# Designing a minibinder for a HypC/HybG/HupF chaperone

How can a helical binder grip a surface where oily side chains lie among histidines, acids and exposed backbone? It must cover the nonpolar atoms closely without stranding polar groups away from water. That is the problem at this site on a bacterial hydrogenase formation chaperone of the HypC/HybG/HupF family.

Target sequence: MCLGIPGRIVEILDEDSMLAKADVGGVRRNVNIGLVHHEDERVEVGDWILIHVGFAMSKIDEEEARNTLRFLEELGEAYEQELEELRESRIE

The starting minibinder, of 91 residues: SRLMEGMRIISEFWKKLKKAYDAIVEASKGESEAARRRLREIKRGLREIKRDFQRFLREYREIRDKKFLVNAEQISMLIDQLLKEVDRLLQ

In silico complex, binder last:
Amino acid sequence: MCLGIPGRIVEILDEDSMLAKADVGGVRRNVNIGLVHHEDERVEVGDWILIHVGFAMSKIDEEEARNTLRFLEELGEAYEQELEELRESRIE
Amino acid sequence: SRLMEGMRIISEFWKKLKKAYDAIVEASKGESEAARRRLREIKRGLREIKRDFQRFLREYREIRDKKFLVNAEQISMLIDQLLKEVDRLLQ
């Protein structure tokens, strides 16, 4: 089972509260980047990330993002569930 | 300041949770008894992280800074979510 959906960072909102804005299928939502934005690893605008329950779980490259989206689109229900969880996240 | 030290400790917890997540992903690739043993070890580690974080929050309970409180809530939610994922994988 895939643990998230690909999204692309479009803005770093606040590094202290670990907030960024990500584009997920044309919808922009806040995501928490605490797992991937620290002294050893950082995200920047344009980076692809894997999002689960409103958290950026890992950085991915464009090929991995494309493969994951293809896989999720084949499953349908898993993709819709992740989008719904993102909409319901309280990452503000 | 206490706020600066509290935020530094929060950063350490984010790093710990990233390591736990990476370990869960790696262990989830197998169905062996070794993989299940690894998942049980990760679960114990997450429980320890949860206890440590709860103690940290009590020690810094006077902090009312919004950024601190948002991070604390998000870390708490993620710890519980990772525990749920490990439990799901062990079923």
């Amino acid at each position: 089972m895939c643990l998230g959906i690909p999204g692309r960072i479009v803005e770093i909102l606040d590094e202290d509260s670990m907030l960024a804005k990500a584009d997920v299928g044309g919808v922009r939502r806040n995501v928490n980047i605490g797992l991937v934005h620290h002294e050893d690893e950082r995200v920047e605008v344009g980076d692809w990330i894997l999002i689960h329950v409103g958290f950026a779980m890992s950085k991915i490259d464009e090929e991995e993002a494309r493969n994951t989206l293809r896989f999720l689109e084949e499953l349908g229900e898993a993709y819709e569930q992740e989008l719904e969880e993102l909409r319901e996240s309280r990452i503000e | 300041s206490r706020l600066m030290e509290g935020m530094r400790i929060i950063s350490e917890f984010w790093k710990k949770l990233k390591k736990a997540y990476d370990a869960i992903v790696e262990a989830s690739k197998g169905e062996s008894e070794a993989a299940r043993r690894r998942l049980r070890e990760i679960k114990r580690g997450l429980r320890e992280i949860k206890r440590d974080f709860q103690r940290f929050l009590r020690e810094y309970r006077e902090i009312r800074d919004k950024k601190f409180l948002v991070n604390a809530e998000q870390i708490s939610m993620l710890i519980d979510q990772l525990l749920k994922e490990v439990d799901r994988l062990l079923q």

The structures and binding effects described here come from a prediction model, so they are presumably sensible guesses, but none is measured. Each mutant is made from the incumbent, the best design so far, and compared with it. Target residues are always labelled as such, and all others belong to the binder.

1. Problem: What does L78→E, in helix 3, do to the starting design? Solution: It is predicted to impair binding. L78 lies against target L35 and F55, and with glutamate there the model finds no reliable placement for the binder. The likely cost is pressing a charge against nonpolar side chains that cannot replace its water. The starting design remains the incumbent.

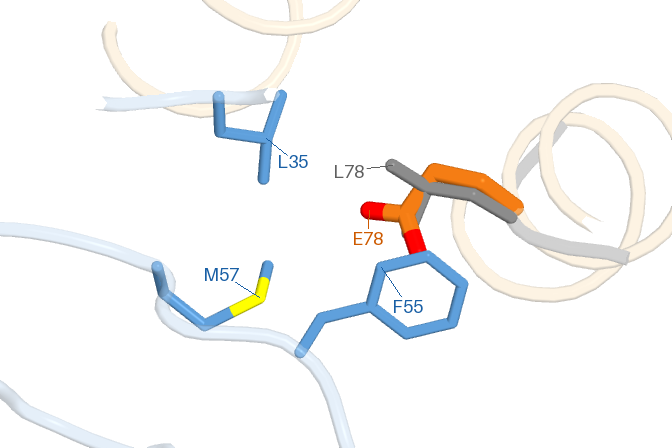
L78→E overlaid on the incumbent's pose near target L35, F55 and M57, with the old side chain gray, the new one orange and target residues blue. In every panel, a dashed line is a polar contact in that particular model; the text counts only contacts that most of the models share.

2. Problem: How does L17→Y in helix 1 fare together with Q74→L in helix 3? Solution: Predicted affinity decreases, and neither mutation is kept. L17 only grazes target L35, while Q74 rests on target F55 and I91. The mutant's position on the target is uncertain. Tyrosine may crowd its neighbors, or leucine may remove a useful polar group, but the pair does not separate these effects.

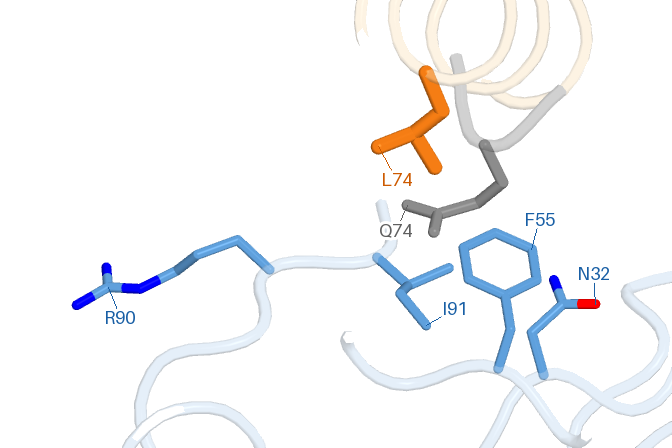
Q74→L beside target N32, F55, R90 and I91.

3. Problem: What follows from L78→P and Q81→F, both in helix 3? Solution: This mutant is less likely to bind, by the model, and is set aside. In the incumbent, L78 meets target L35 and F55, and Q81 meets target V53. No dependable complex emerges after the change. Proline lacks the backbone NH that a helix uses for hydrogen bonding, so distortion is plausible, though the phenylalanine may also contribute.

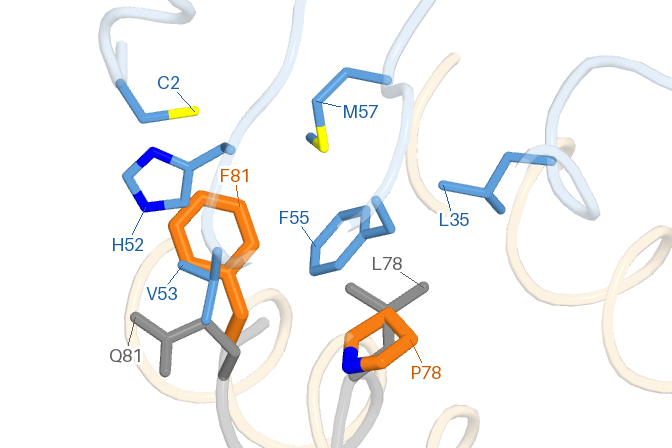
L78→P and Q81→F with target L35, H52, V53 and F55.

4. Problem: Suppose Q81→F is paired with E85→V, a turn further along helix 3? Solution: The combination is computed to be unfavorable, so the incumbent stands. Q81 leans on target V53 and the binder's E85 brushes target L3, but their replacements cannot be located with confidence. Having nonpolar target residues nearby is apparently not reason enough to make both positions nonpolar.

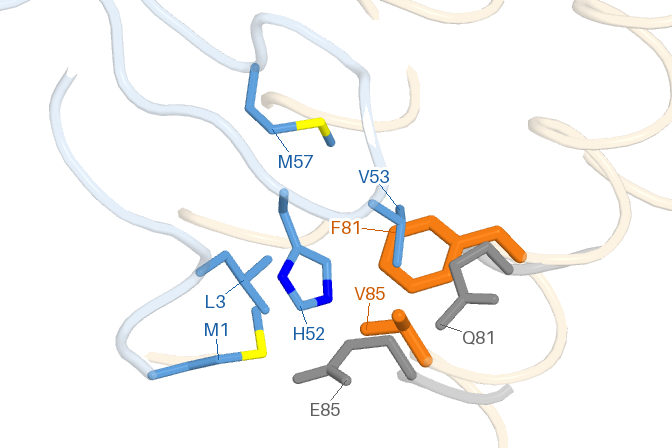
Q81→F and E85→V near target M1, L3, H52 and V53.

5. Problem: What is the effect of Q74→L with Q81→S, replacing two glutamines of helix 3? Solution: The mutant is predicted to bind worse and is dropped. Q74 contacts target F55 and I91, and Q81 contacts target V53, whereas the mutant has no clear docking. Serine may be too short to reach its partner, and leucine's side chain cannot hydrogen bond. Either change could be responsible.

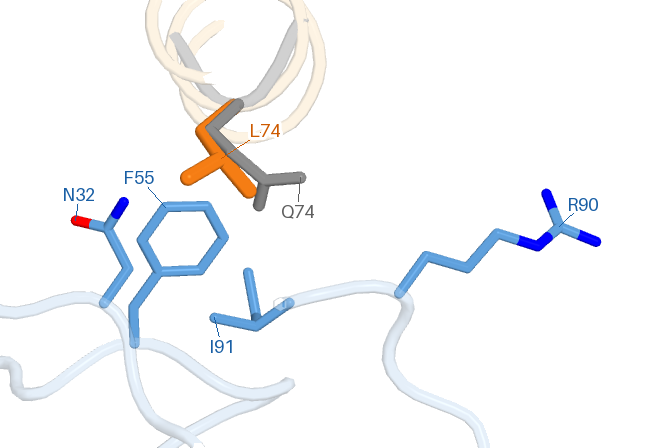
Q74→L superimposed on the incumbent's pose, with target N32, F55, R90 and I91.

6. Problem: How does helix 1 respond to K18→F? Solution: Predicted affinity falls, and lysine stays. K18 lies along target L35 and donates a hydrogen bond to the backbone of target M57. The model cannot settle on a complex for the mutant. Phenylalanine could supply nonpolar surface, but its ring has no such donor, which suggests that the polar tip of lysine matters.

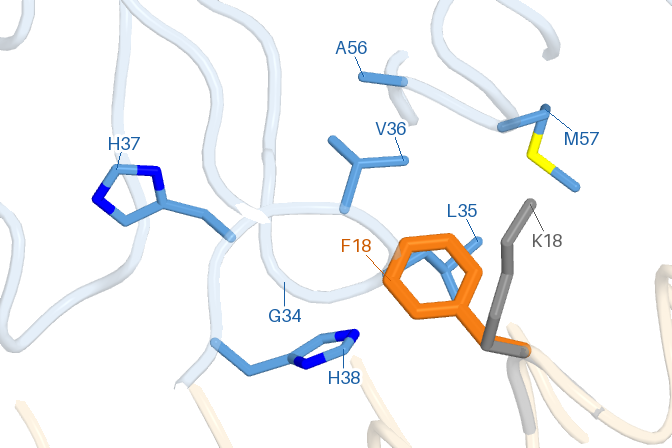
K18→F overlaid on the incumbent's pose among target G34, L35, H38 and M57.

7. Problem: What happens with L17→E alone, in helix 1? Solution: The mutation is computed to be unfavorable and is not retained. L17 makes only glancing contact with target L35, which hardly explains why the mutant lacks a trustworthy placement. Perhaps this leucine supports the binder's own helical packing, where a charge would be costly.

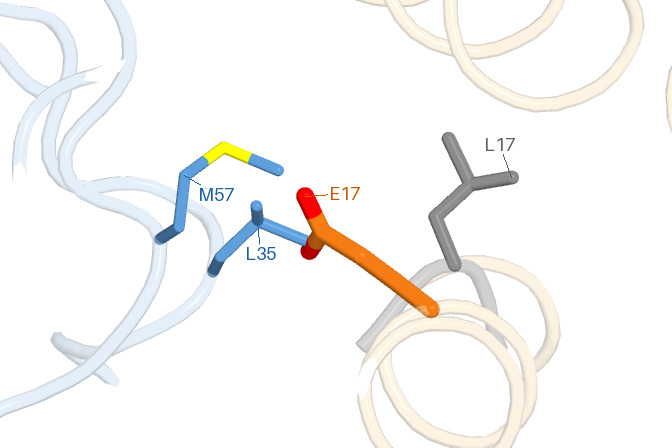
L17→E placed on the incumbent's pose, with target L35 and M57.

8. Problem: How does L78→V, in helix 3, compare with the incumbent? Solution: By the model, it is less likely to bind, so leucine remains. The packing of L78 on target L35 and F55 gives way to an uncertain arrangement. Valine is nonpolar too, but it is shorter and branches next to the backbone, which suits helices less well. The position seems to require reach and shape as well as oiliness.

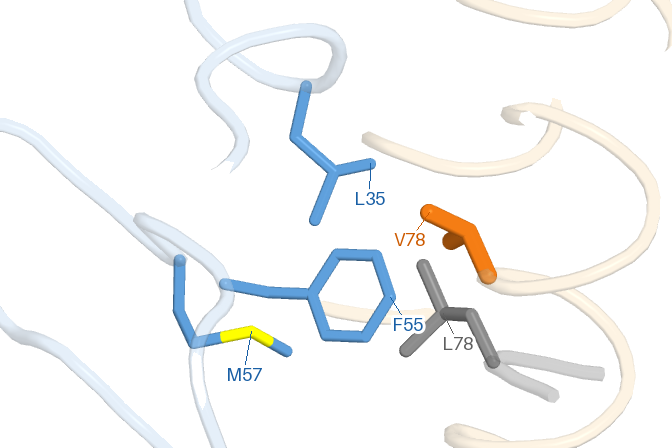
L78→V next to target L35, F55 and M57.

9. Problem: What comes of combining L17→E in helix 1 with L78→F in helix 3? Solution: The pair is predicted to impair binding and is discarded. Both leucines border target L35, with L78 also reaching target F55, and no reliable contacts can be assigned to their replacements. Since L17→E is unfavorable in the model by itself, this mutant says little about phenylalanine at 78.

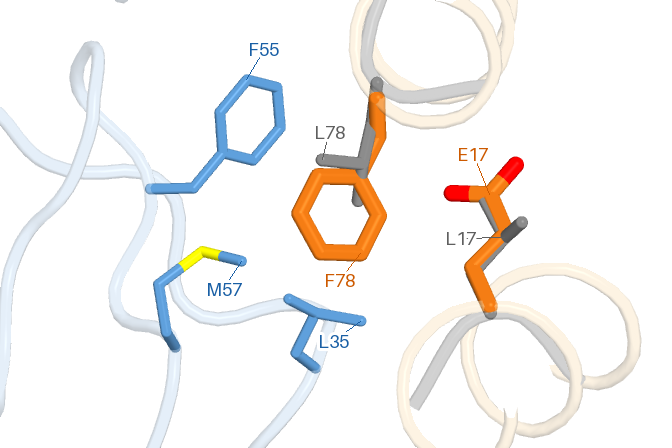
L78→F and L17→E overlaid on the incumbent's pose near target L35, F55 and M57.

10. Problem: What does the aromatic exchange Y21→W do in helix 1? Solution: Predicted affinity increases greatly, and this mutant becomes the incumbent. Tryptophan rests on target M57 just as tyrosine does, and elsewhere W14 gains contact with target M18. Methionine's flexible, polarizable side chain fits well against aromatic faces, so the broader indole ring probably covers it better. A residue can keep the same partner and still make a large difference.

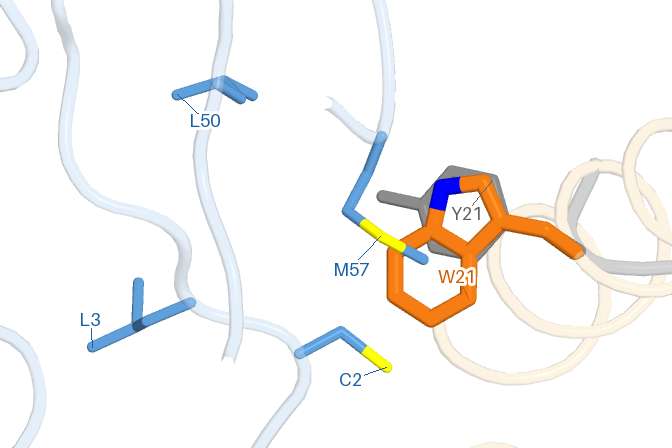
Y21→W with target C2, L3, L50 and M57.

11. Problem: With W21 in place, how does Q74→V in helix 3 fare? Solution: The mutant is predicted to bind far worse, and glutamine is kept. In this incumbent, Q74 lightly touches target N32, F55, R90 and I91. Valine sits more firmly against target N32 and F55, yet W14 loses its contacts with target M18 and F55. A short, branched side chain may shift how the helices sit, so that a local gain costs packing elsewhere.

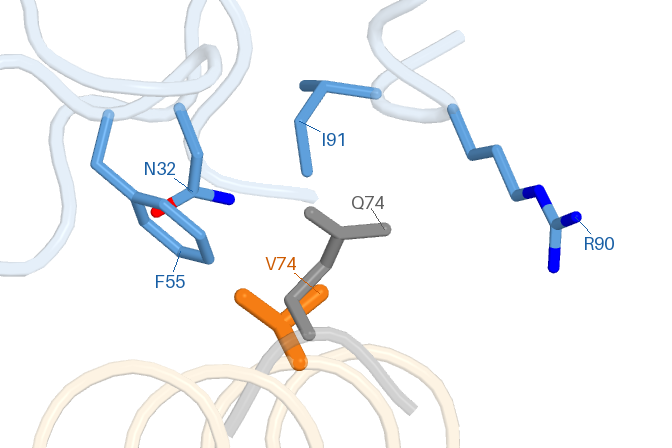
Q74→V among target N32, F55, R90 and I91.

12. Problem: What is the result of K18→V in helix 1? Solution: It is computed to be strongly unfavorable, leaving the incumbent unchanged. Lysine spans target L35 and bonds to the backbone of target M57, whereas the valine mutant has no convincing bound arrangement. A large and a small nonpolar replacement have now both lowered predicted affinity, consistent with a need for lysine's reach and hydrogen bond.

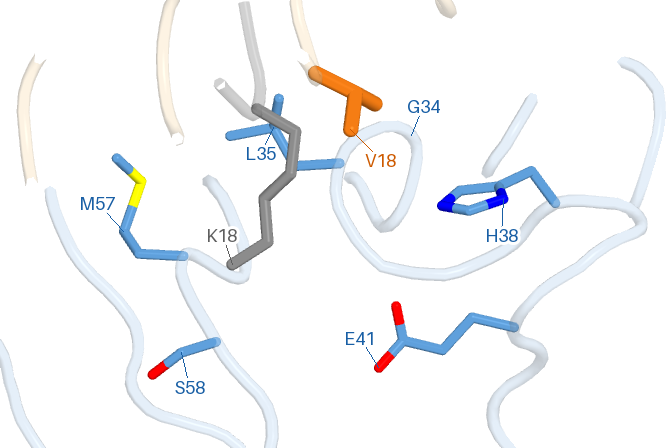
K18→V beside target L35, H38, E41, M57 and S58.

13. Problem: What if helix 3 takes E73→G and L82→A together? Solution: Predicted affinity decreases sharply, and neither is carried forward. E73 has no lasting target partner and L82 only skims target M57, so direct contacts do not explain the result or the mutant's doubtful placement. Glycine may loosen the helix, and alanine may leave a gap in the binder's packing.

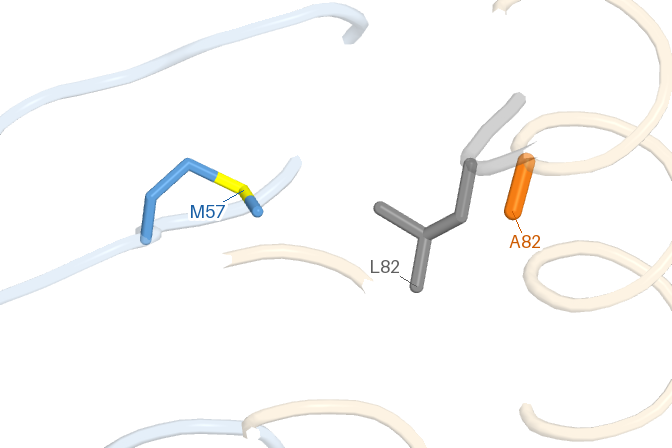
L82→A next to target M57.

14. Problem: How do L17→R in helix 1 and L78→F in helix 3 perform together? Solution: The model makes this mutant much less likely to bind, and both leucines stay. L17 sits at the edge of target L35, and L78 covers target L35 and F55. Where their replacements would lie is unclear. A charge at 17 or excess bulk at 78 could be the cause, as neither mutation is tested alone.

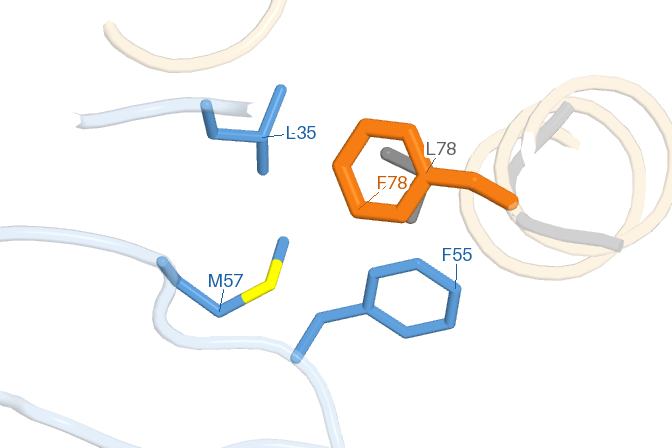
L78→F superimposed on the incumbent's pose beside target L35, F55 and M57.

15. Problem: What follows from M7→D in helix 1 with E85→D in helix 3? Solution: The pair is predicted to improve binding, and both mutations enter the incumbent. M7 brushes target D16, while D7 has no steady partner. The binder's E85 only grazes target H52, but D85 packs against it and forms a hydrogen bond. W21 also gains target H52 and L89 gains target M1, although W14 lets go of target M18. The shorter acid may hold its carboxylate at a better distance from the histidine, but a contribution from D7 cannot be excluded.

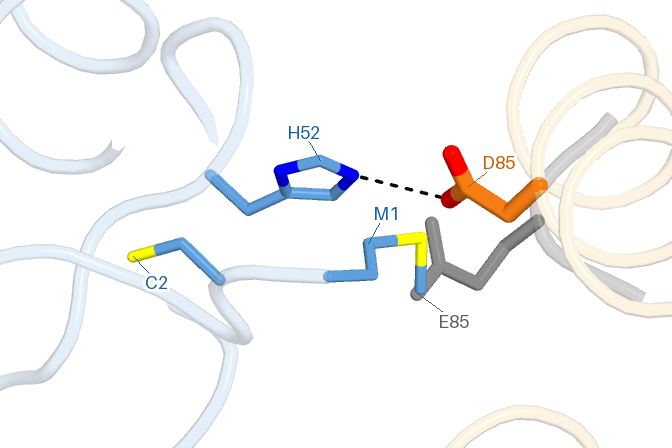
The binder's E85→D with target M1, C2 and H52.

16. Problem: What does K67→A, in helix 3, do to this design? Solution: The mutant is predicted to bind better and takes over as incumbent. K67 contacts target D14, D16 and S17, forming salt bridges with the aspartates. Alanine still nestles against target D16 and S17, but those bridges disappear, as does one between K15 and target D40. Lost contacts do not explain a gain. Possibly exposed ion pairs are worth little in water, while alanine favors the helix and fits easily against the target loop.

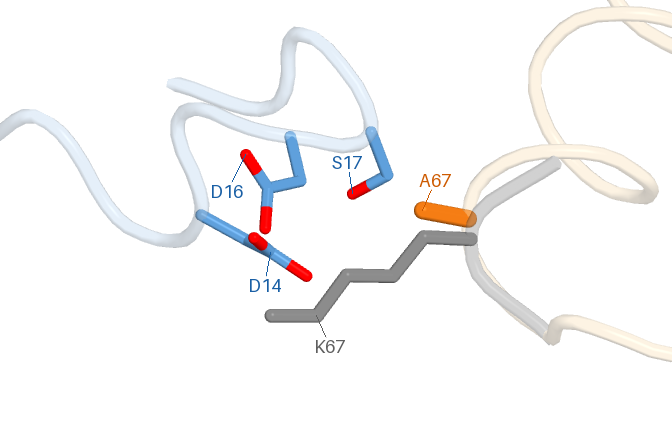
K67→A near target D14, D16 and S17.

17. Problem: How does helix 3 respond to L78→P with D85→G? Solution: These mutations are predicted to impair binding severely, so the incumbent holds. They remove the leucine lying on target L35 and F55 and the aspartate bonded to target H52, and no credible complex remains. Proline and glycine both tend to destabilize helices, so the damage may involve the fold as well as the contacts.

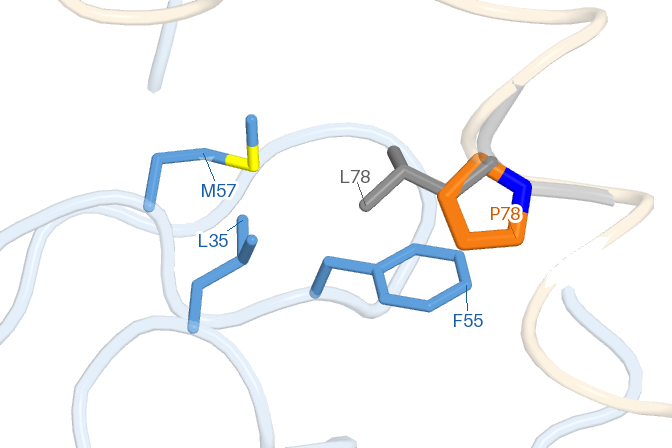
L78→P laid over the incumbent's pose, with target L35, F55 and M57.

18. Problem: What is the effect of Q74→H in helix 3? Solution: Predicted affinity is about the same, and the incumbent keeps glutamine. Histidine preserves the contact with target F55, adds target I91 and hydrogen bonds to target N32, while K15 loses touch with target H38. These changes may offset each other. Set beside the valine mutant, the result suggests that position 74 suits a longer side chain that combines a flat face with polar atoms.

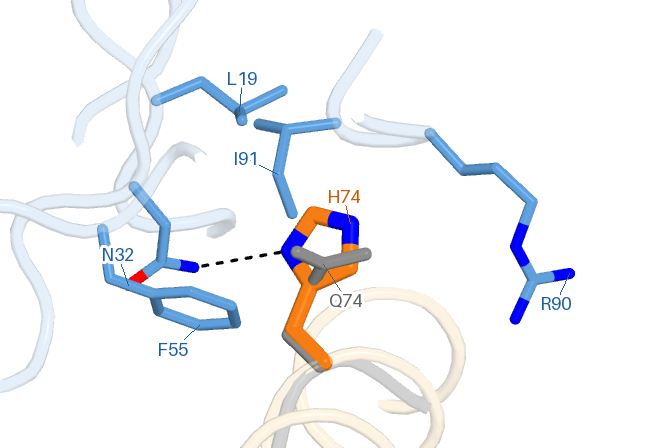
Q74→H among target L19, N32, F55, R90 and I91.

19. Problem: What does the aromatic exchange W14→F do in helix 1? Solution: It is computed to be roughly neutral, and tryptophan is retained. W14 covers target N32, G34, L35 and F55. Phenylalanine keeps only target G34 and L35, while N71 picks up target S17. The smaller ring may preserve the most useful packing, or the new contact may compensate for what is lost.

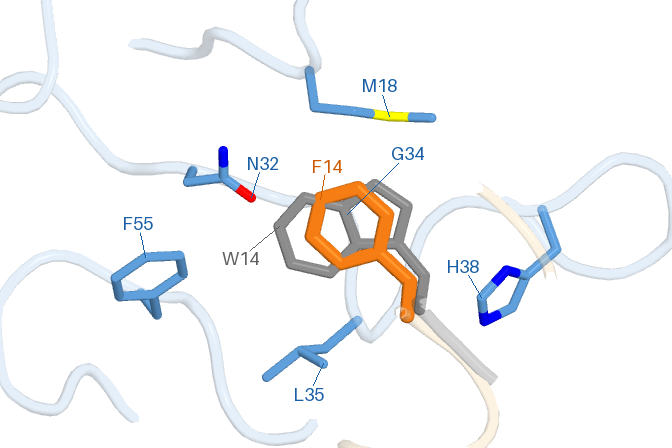
W14→F beside target N32, G34, L35 and F55.

The best design overall is mutant 16, which carries M7→D, Y21→W, K67→A and E85→D. It is predicted to bind far better than the starting design, and its interface is modelled with confidence.

Final sequence: SRLMEGDRIISEFWKKLKKAWDAIVEASKGESEAARRRLREIKRGLREIKRDFQRFLREYREIRDKAFLVNAEQISMLIDQLLKDVDRLLQ

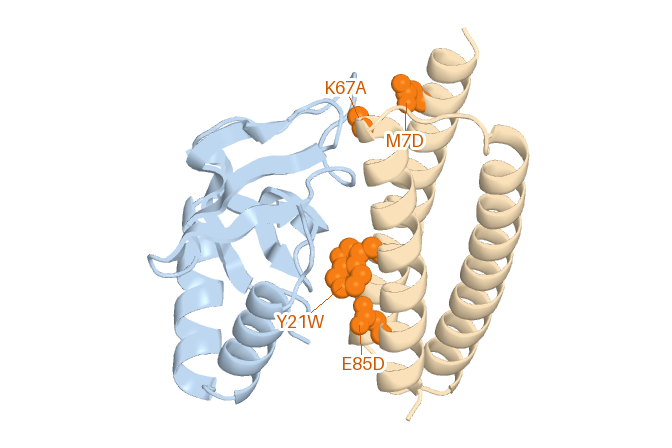
The whole final complex, with the target pale blue, the binder pale orange and the side chains that differ from the start as orange spheres.

What does this target want from a binder? The predictions favor helices 1 and 3 lying across the nonpolar surface formed by target L35, F55 and M57. Tryptophan at 21 gives the largest predicted gain, and in the final complex it rests on target L3, H52 and M57. Leucine at 78 covers target L35 and F55, and lysine at 18 joins packing on target L35 to a hydrogen bond with the backbone of target M57. Position 14 accepts either tryptophan or phenylalanine over target G34 and L35, and position 74 accepts glutamine or histidine against target F55.

Around this center, the model prefers alanine to lysine at 67, beside target D16 and S17. It also favors aspartate at 85, bonded to target H52, at least in company with D7. Q81 on target V53, K15 on target H38, V25 on target L3, L89 on target M1, and V70 and N71 along the target's D16–S17 loop complete the interface, though none is tested alone.

The predictions argue against a negative charge or a shorter side chain at 78, nonpolar replacements at 18, valine at 74 and glutamate at 17. Every mutant that puts proline or glycine into helix 3 is also predicted to bind worse, although each carries a second mutation. An added contact at one position does not ensure higher predicted affinity, so each mutation is best judged by its effect on the whole interface.